User: The target is a DUF1311 domain-containing protein from Alphaproteobacteria: MLGQVDAAFAKALDAAITEDASYSSVMSRKNEPVDPKFLVAPALKQAQEGWLQYLKNQCRAEGETRHGGSGTDSINSLCRYRLAKQRLAELETTISLIQR
The starting binder is a nanobody: QVQLVESGGGLVQAGGSLRLSCAASGFTFSIYAVWWYRQAPGKEREWVAAIKLNSGKTWYADSVKGRFTISRDNAKNTVYLQMNSLKPEDTAVYYCNVLALGSRGTVPDYWGQGTQVTVSA

Structure prediction before any mutation:
Amino acid sequence: MLGQVDAAFAKALDAAITEDASYSSVMSRKNEPVDPKFLVAPALKQAQEGWLQYLKNQCRAEGETRHGGSGTDSINSLCRYRLAKQRLAELETTISLIQR
Amino acid sequence: QVQLVESGGGLVQAGGSLRLSCAASGFTFSIYAVWWYRQAPGKEREWVAAIKLNSGKTWYADSVKGRFTISRDNAKNTVYLQMNSLKPEDTAVYYCNVLALGSRGTVPDYWGQGTQVTVSA
Repeated sequence: MLGQVDAAFAKALDAAITEDASYSSVMSRKNEPVDPKFLVAPALKQAQEGWLQYLKNQCRAEGETRHGGSGTDSINSLCRYRLAKQRLAELETTISLIQR
Repeated sequence: QVQLVESGGGLVQAGGSLRLSCAASGFTFSIYAVWWYRQAPGKEREWVAAIKLNSGKTWYADSVKGRFTISRDNAKNTVYLQMNSLKPEDTAVYYCNVLALGSRGTVPDYWGQGTQVTVSA
């Protein structure tokens, strides 16, 4: 499942870079500034980094409900699978928004 | 871990040419795009050109279109900016910015120290 998220993120990033470069070209033609903070690719990079950190910490927290006991690995695996499915849907939505 | 080195700058007379290089290390795969920016003294940083490395598609600012060509050597993780018909207005420090996918979704946003291009009349 995480491999599918990685693939979807790469696809979304590729689409974002294409959009940002096209936008930058248009803004240059209009003699207007391009501020990186208004670009899609940097924002998407930060979002993915945040999501990976969230995944790690959330699934650790759910696993720690076992206080080191049996079932910790099962809770972690189910947590990672659940969150990865949600993220995949988010990335698919992001791709749709970029490619309208 | 990621290192980005610009080179190839120098002093050249108007009408001349220079080729800048942006060499990336610490990337073992997945360099998605390279962007060139420039900054003249007292001015804001200006976007110049971009290349998407999987397709080779390029984009240029109007001020350099037809004079500058961005290209790639994926085997060397290096991007070039060929600058022809240089004008005094092209005088600036030139920076590259690399978008890549690192380990575990790390996405480096690295700016090198730049390379000076000076175009004299």
How does it sit?

Reply: The model cannot place it on the target with any confidence. All structures and outcomes here are computed, and none comes from an experiment. Numbering runs sequentially along each chain, without an antibody scheme. Each variant is compared with the template, the best design so far.

User: What does L99Y do, in the binder's CDR3?

Reply: L99 has no reliable contacts to begin with. The substitution is expected to hurt, and the placement stays uncertain, so no contact explains why.

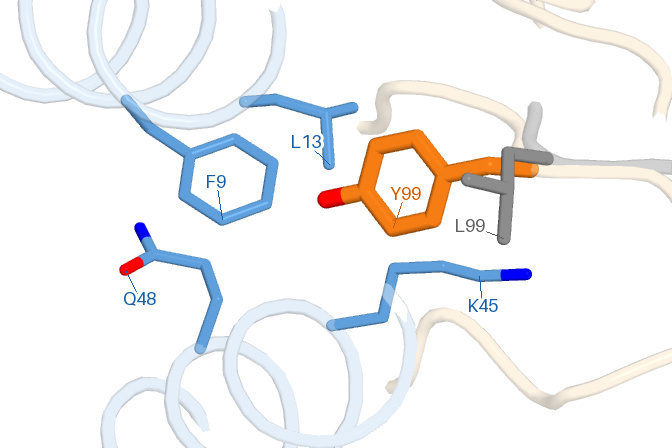
L99Y near target F9, L13, K45 and Q48, with the old binder laid onto the new pose, the old side chain gray, the new one orange and target residues blue. Dashes in these pictures mark polar contacts in a single prediction; only those that persist from model to model count as bonds in the text.

User: And N54F in CDR2, with L99R, G105D and D109L in CDR3?

Reply: None of the four original residues has a known partner. The variant comes out behind in the prediction, still without a dependable pose to interpret.

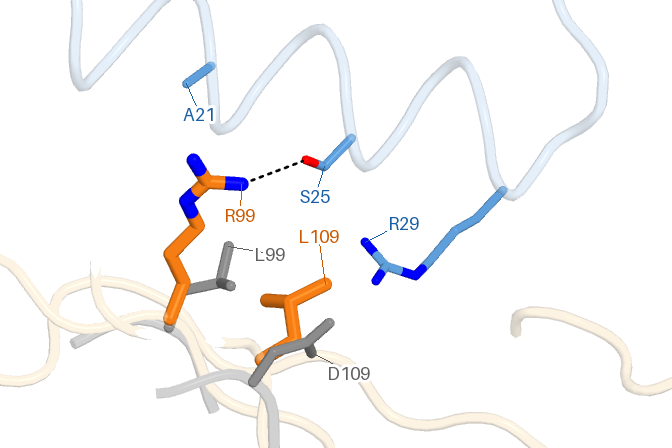
L99R and D109L near target A21, S25 and R29, with the old binder laid onto the new pose.

User: What about Y32R, in CDR1?

Reply: Y32 has no established contact either. This substitution is expected to help greatly, and the variant becomes the template. A confident pose appears, with R32 forming a salt bridge to target D14. Pairing opposite charges probably anchors the nanobody on that helix.

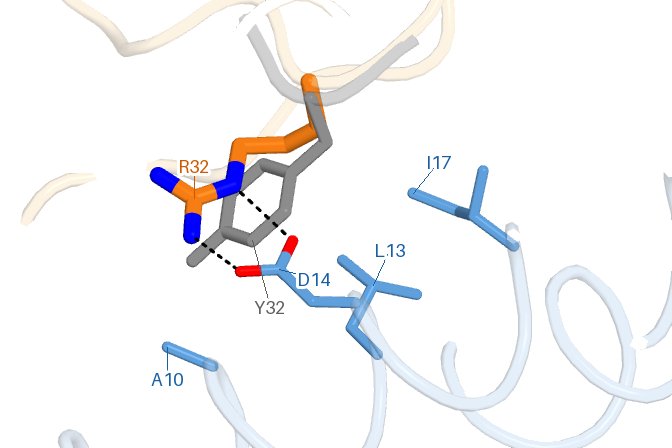
Y32R beside target A10, L13, D14 and I17.

User: Suppose R32Y comes with L99I, T106I and P108E.

Reply: Besides R32's bridge, L99 rests on target L13, I17 and K45, T106 lies against F9, K45 and Q48, and P108 grazes K45. The prediction puts this variant far behind, with no settled pose. Losing the bridge is a likely cause, though four substitutions share the blame.

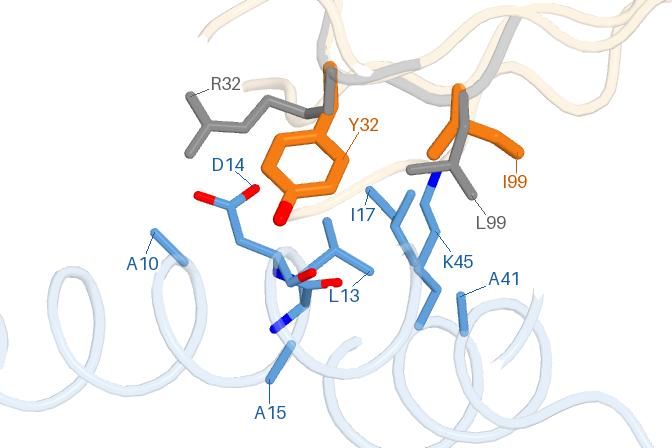
R32Y and L99I near target L13, D14, I17 and K45, with the variant laid onto the earlier design's pose.

User: How does L101E fare, in CDR3?

Reply: L101 nestles against target F9, A10 and L13. Glutamate is expected to hurt badly. The pose dissolves, plausibly because a charge is costly to bury on that hydrophobic patch.

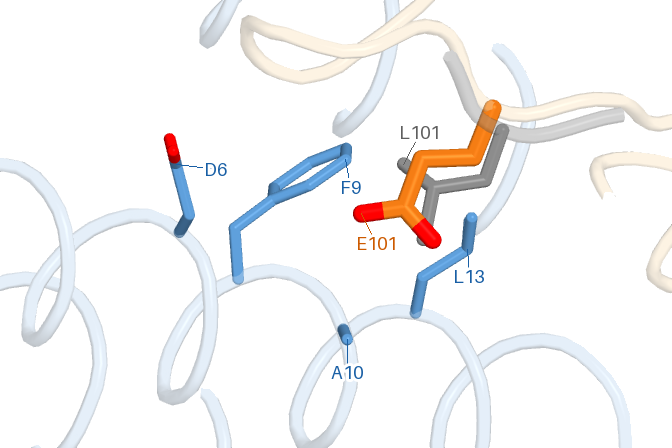
L101E beside target D6, F9, A10 and L13.

User: What if R32Q, L99F, R104Y and V107I are combined?

Reply: R32 pairs with target D14 and R104 with D6, L99 contacts L13, I17 and K45, and V107 makes a backbone hydrogen bond to K45. The combination comes out behind in the prediction.

Q32 only brushes target L13 and I17, and Y104 holds nothing steadily. F99 lies on I17, A41, P42 and K45, while I107 meets K45 and makes a backbone hydrogen bond to E49. The new packing apparently cannot offset two lost salt bridges and contacts lost at binder K52, A100 and T106.

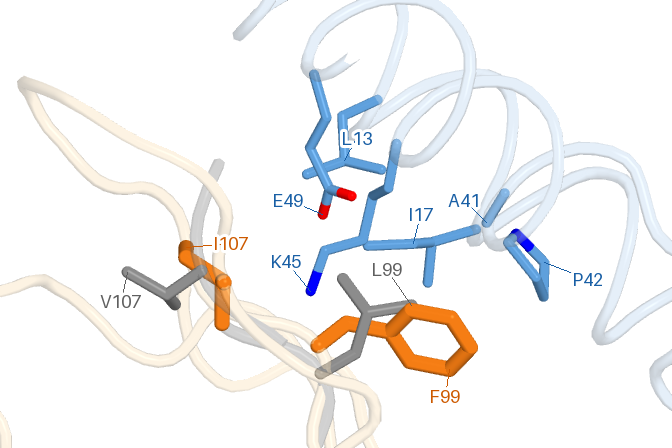
L99F and V107I among target L13, I17, A41, P42, K45 and E49.

User: And A100H?

Reply: A100, in CDR3, has a backbone hydrogen bond to target K45. Histidine falls far behind in the prediction and leaves no reliable pose. Its ring may be too bulky for this spot.

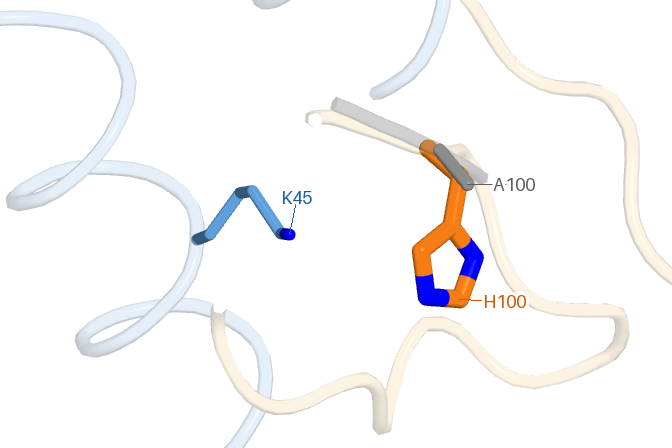
A100H beside target K45.

User: What does L99I do alone?

Reply: L99 touches target L13, I17 and K45. The substitution is expected to help, so the template now carries I99 as well as R32. Isoleucine keeps only the I17 contact, and binder K52 and N54 lose packing and a hydrogen bond, respectively, with target D14. The contacts do not explain the gain.

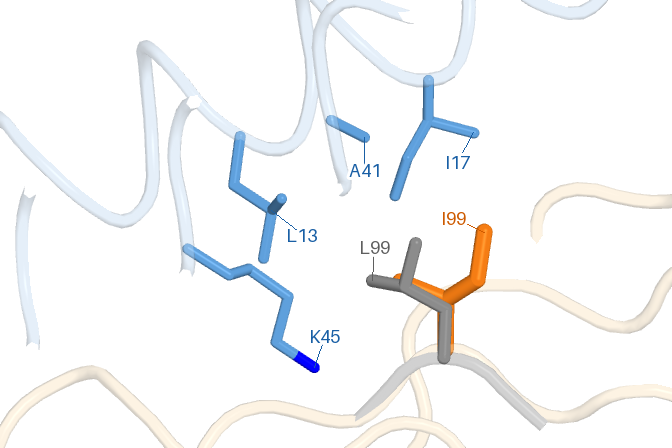
L99I among target L13, I17, A41 and K45.

User: How about K52L and L53I in CDR2, with G105A and P108K in CDR3?

Reply: K52 lies on target I17 and hydrogen-bonds to T18 and the D14 backbone. L53 has no steady partner, G105 skims F9, and P108 skims K45. This variant comes out ahead in the prediction, and all four substitutions enter the template.

Binder L52 now packs against target D14 and I17, and A105 against D6 and F9, while I53 and K108 make no lasting contact. Binder W59 gains a hydrogen bond to target S22, and V107 settles on F9 and K45, although I99, A100 and T106 each lose a contact. Better nonpolar packing may be responsible, but no single substitution can be credited.

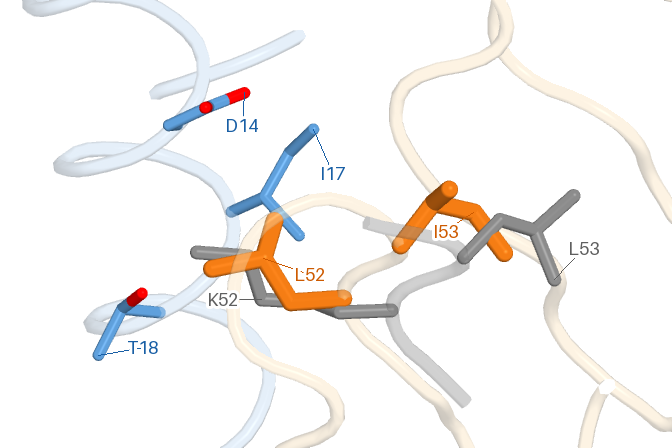
K52L and L53I near target D14, I17 and T18.

User: Then what of R32Y, L52K, N54K and A105G together?

Reply: R32 bridges to target D14, binder L52 covers D14 and I17, N54 grazes D14, and A105 sits on D6 and F9. The set is expected to hurt severely. No confident placement survives, perhaps because the bridge and two packing residues go at once.

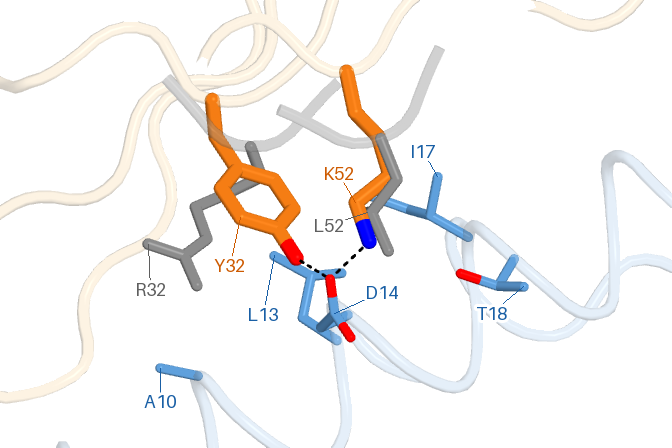
R32Y and L52K near target A10, L13, D14, I17 and T18.

User: What happens with L101Y?

Reply: L101 still sits on target F9, A10 and L13. Tyrosine comes out far behind in the prediction, and the pose becomes uncertain. The patch may lack room for a large ring with a polar tip.

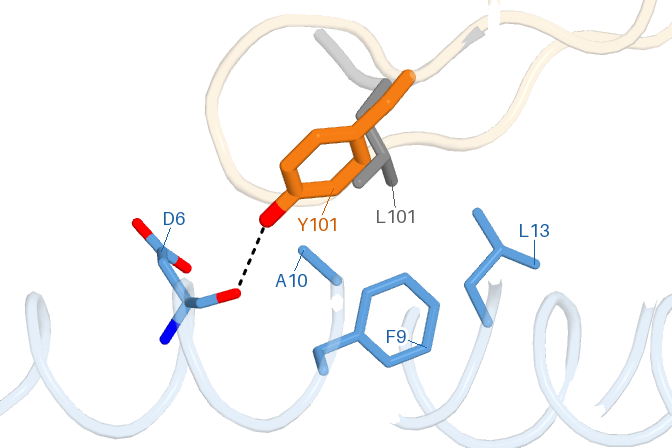
L101Y beside target D6, F9, A10 and L13.

User: And R32E with L52K, N54R and T106I?

Reply: R32, binder L52 and N54 all meet target D14, with the leucine also on I17, while T106 lightly touches the target's own L52. This variant lands far behind in the prediction.

E32 puts a negative charge next to target D14. K52 bridges to D14, packs on I17 and hydrogen-bonds to T18, but R54 and I106 find no stable partner. Repulsion probably contributes, and the bridge from position 52 does not rescue the variant.

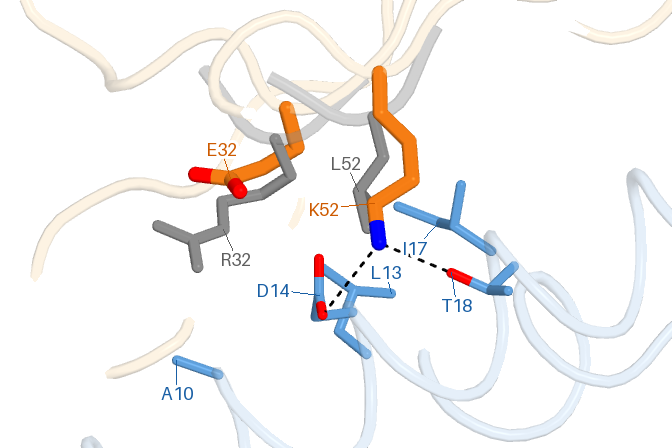
L52K and R32E near target A10, L13, D14, I17 and T18.

User: How does R32K compare?

Reply: R32 is paired with target D14. Lysine is expected to hurt. It keeps the salt bridge, but binder L52 loses its packing on D14. Arginine's longer reach and broad charged group may suit the geometry better.

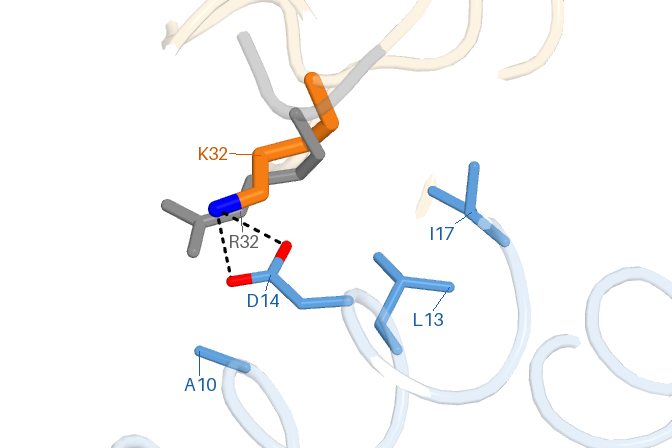
R32K beside target A10, L13, D14 and I17.

User: And R32Y by itself?

Reply: It replaces the same partner of target D14, and the prediction leaves it far behind. The confident pose vanishes, suggesting that the template's other substitutions cannot make up for the arginine.

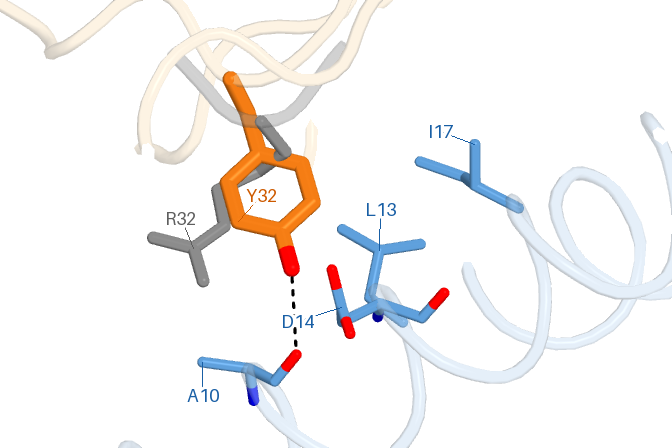
R32Y beside target A10, L13, D14 and I17.

User: What about R104N, in CDR3?

Reply: R104 forms a salt bridge with target D6 and lies against target L2 and L52. Asparagine comes out behind in the prediction. It only brushes target D6 and L52, and binder L101 loses L13, though I99 regains I17. A short, neutral side chain seems to supply neither the charge nor the reach.

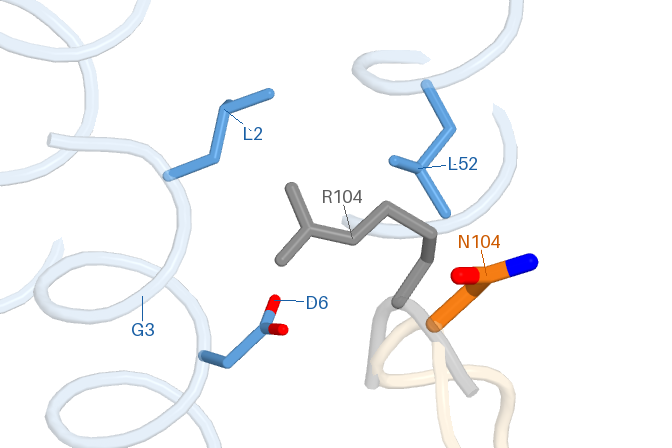
R104N among target L2, G3, D6 and L52.

User: What does L101S do?

Reply: L101 spans target F9, A10 and L13, and serine is expected to hurt. It keeps only F9. Binder R104 loses its bridge and A105 its F9 contact, though both gain backbone hydrogen bonds to target D6 and I99 regains I17. Serine is probably small enough to be accommodated but too small to cover the patch.

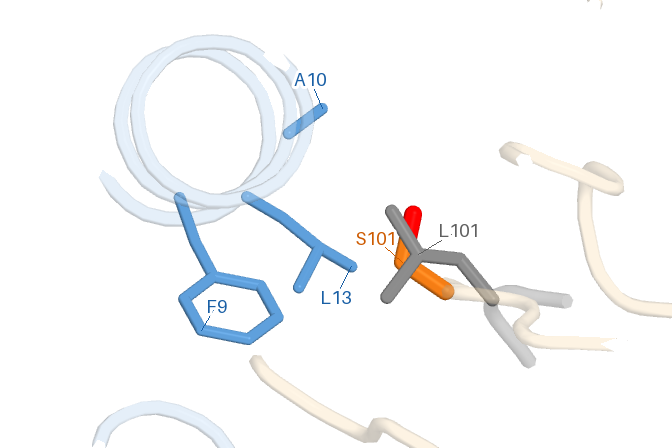
L101S beside target F9, A10 and L13.

User: And R32M and A33N, with R104Y and T106F?

Reply: The arginines bridge to target D14 and D6, with R104 also on target L2 and L52. A33 rests on I17, and T106 grazes target L52. Together the substitutions are expected to hurt greatly, leaving no trustworthy pose. Removing both bridges is a plausible cause, but the effects cannot be separated.

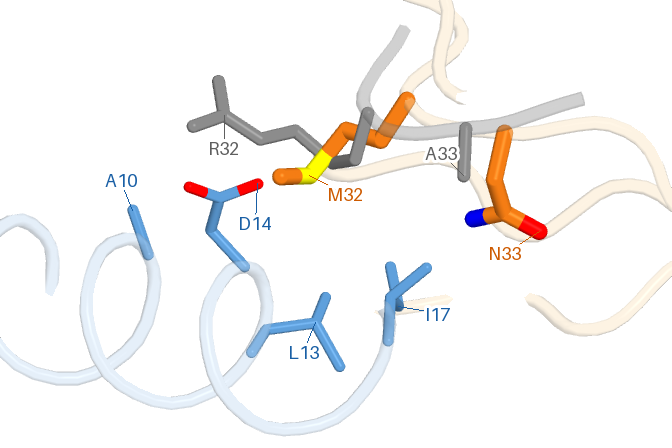
R32M and A33N near target A10, L13, D14 and I17.

User: Which design is best overall?

Reply: The template carrying Y32R, K52L, L53I, L99I, G105A and P108K comes out far ahead of the start in the prediction, with a confidently modelled interface.
Its sequence is: QVQLVESGGGLVQAGGSLRLSCAASGFTFSIRAVWWYRQAPGKEREWVAAILINSGKTWYADSVKGRFTISRDNAKNTVYLQMNSLKPEDTAVYYCNVIALGSRATVKDYWGQGTQVTVSA

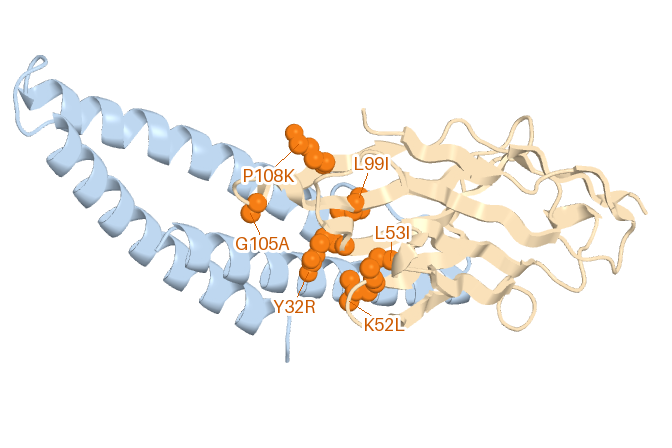
The whole final complex, with the target pale blue, the binder pale orange and side chains that differ from the start as orange spheres.

User: So what does this target want from a binder?

Reply: The predictions favor positive charges facing two aspartates on the target's helical surface, with nonpolar packing between them. Arginine at binder position 32 pairs with target D14, and arginine at 104 pairs with D6. Leucine at 101 covers target F9, A10 and L13. Isoleucine is preferred to leucine at 99, for unclear reasons.

Binder A33 and L52 pack on target I17, and A105 and V107 on F9. Binder W35, W47 and W59 extend the interface across target T18 to S28, with binder D62 meeting S28 and R29. None of these is tested individually.

The predictions argue against replacing either arginine, even with lysine at 32, against histidine at 100, and against a charged, aromatic or small polar residue at 101.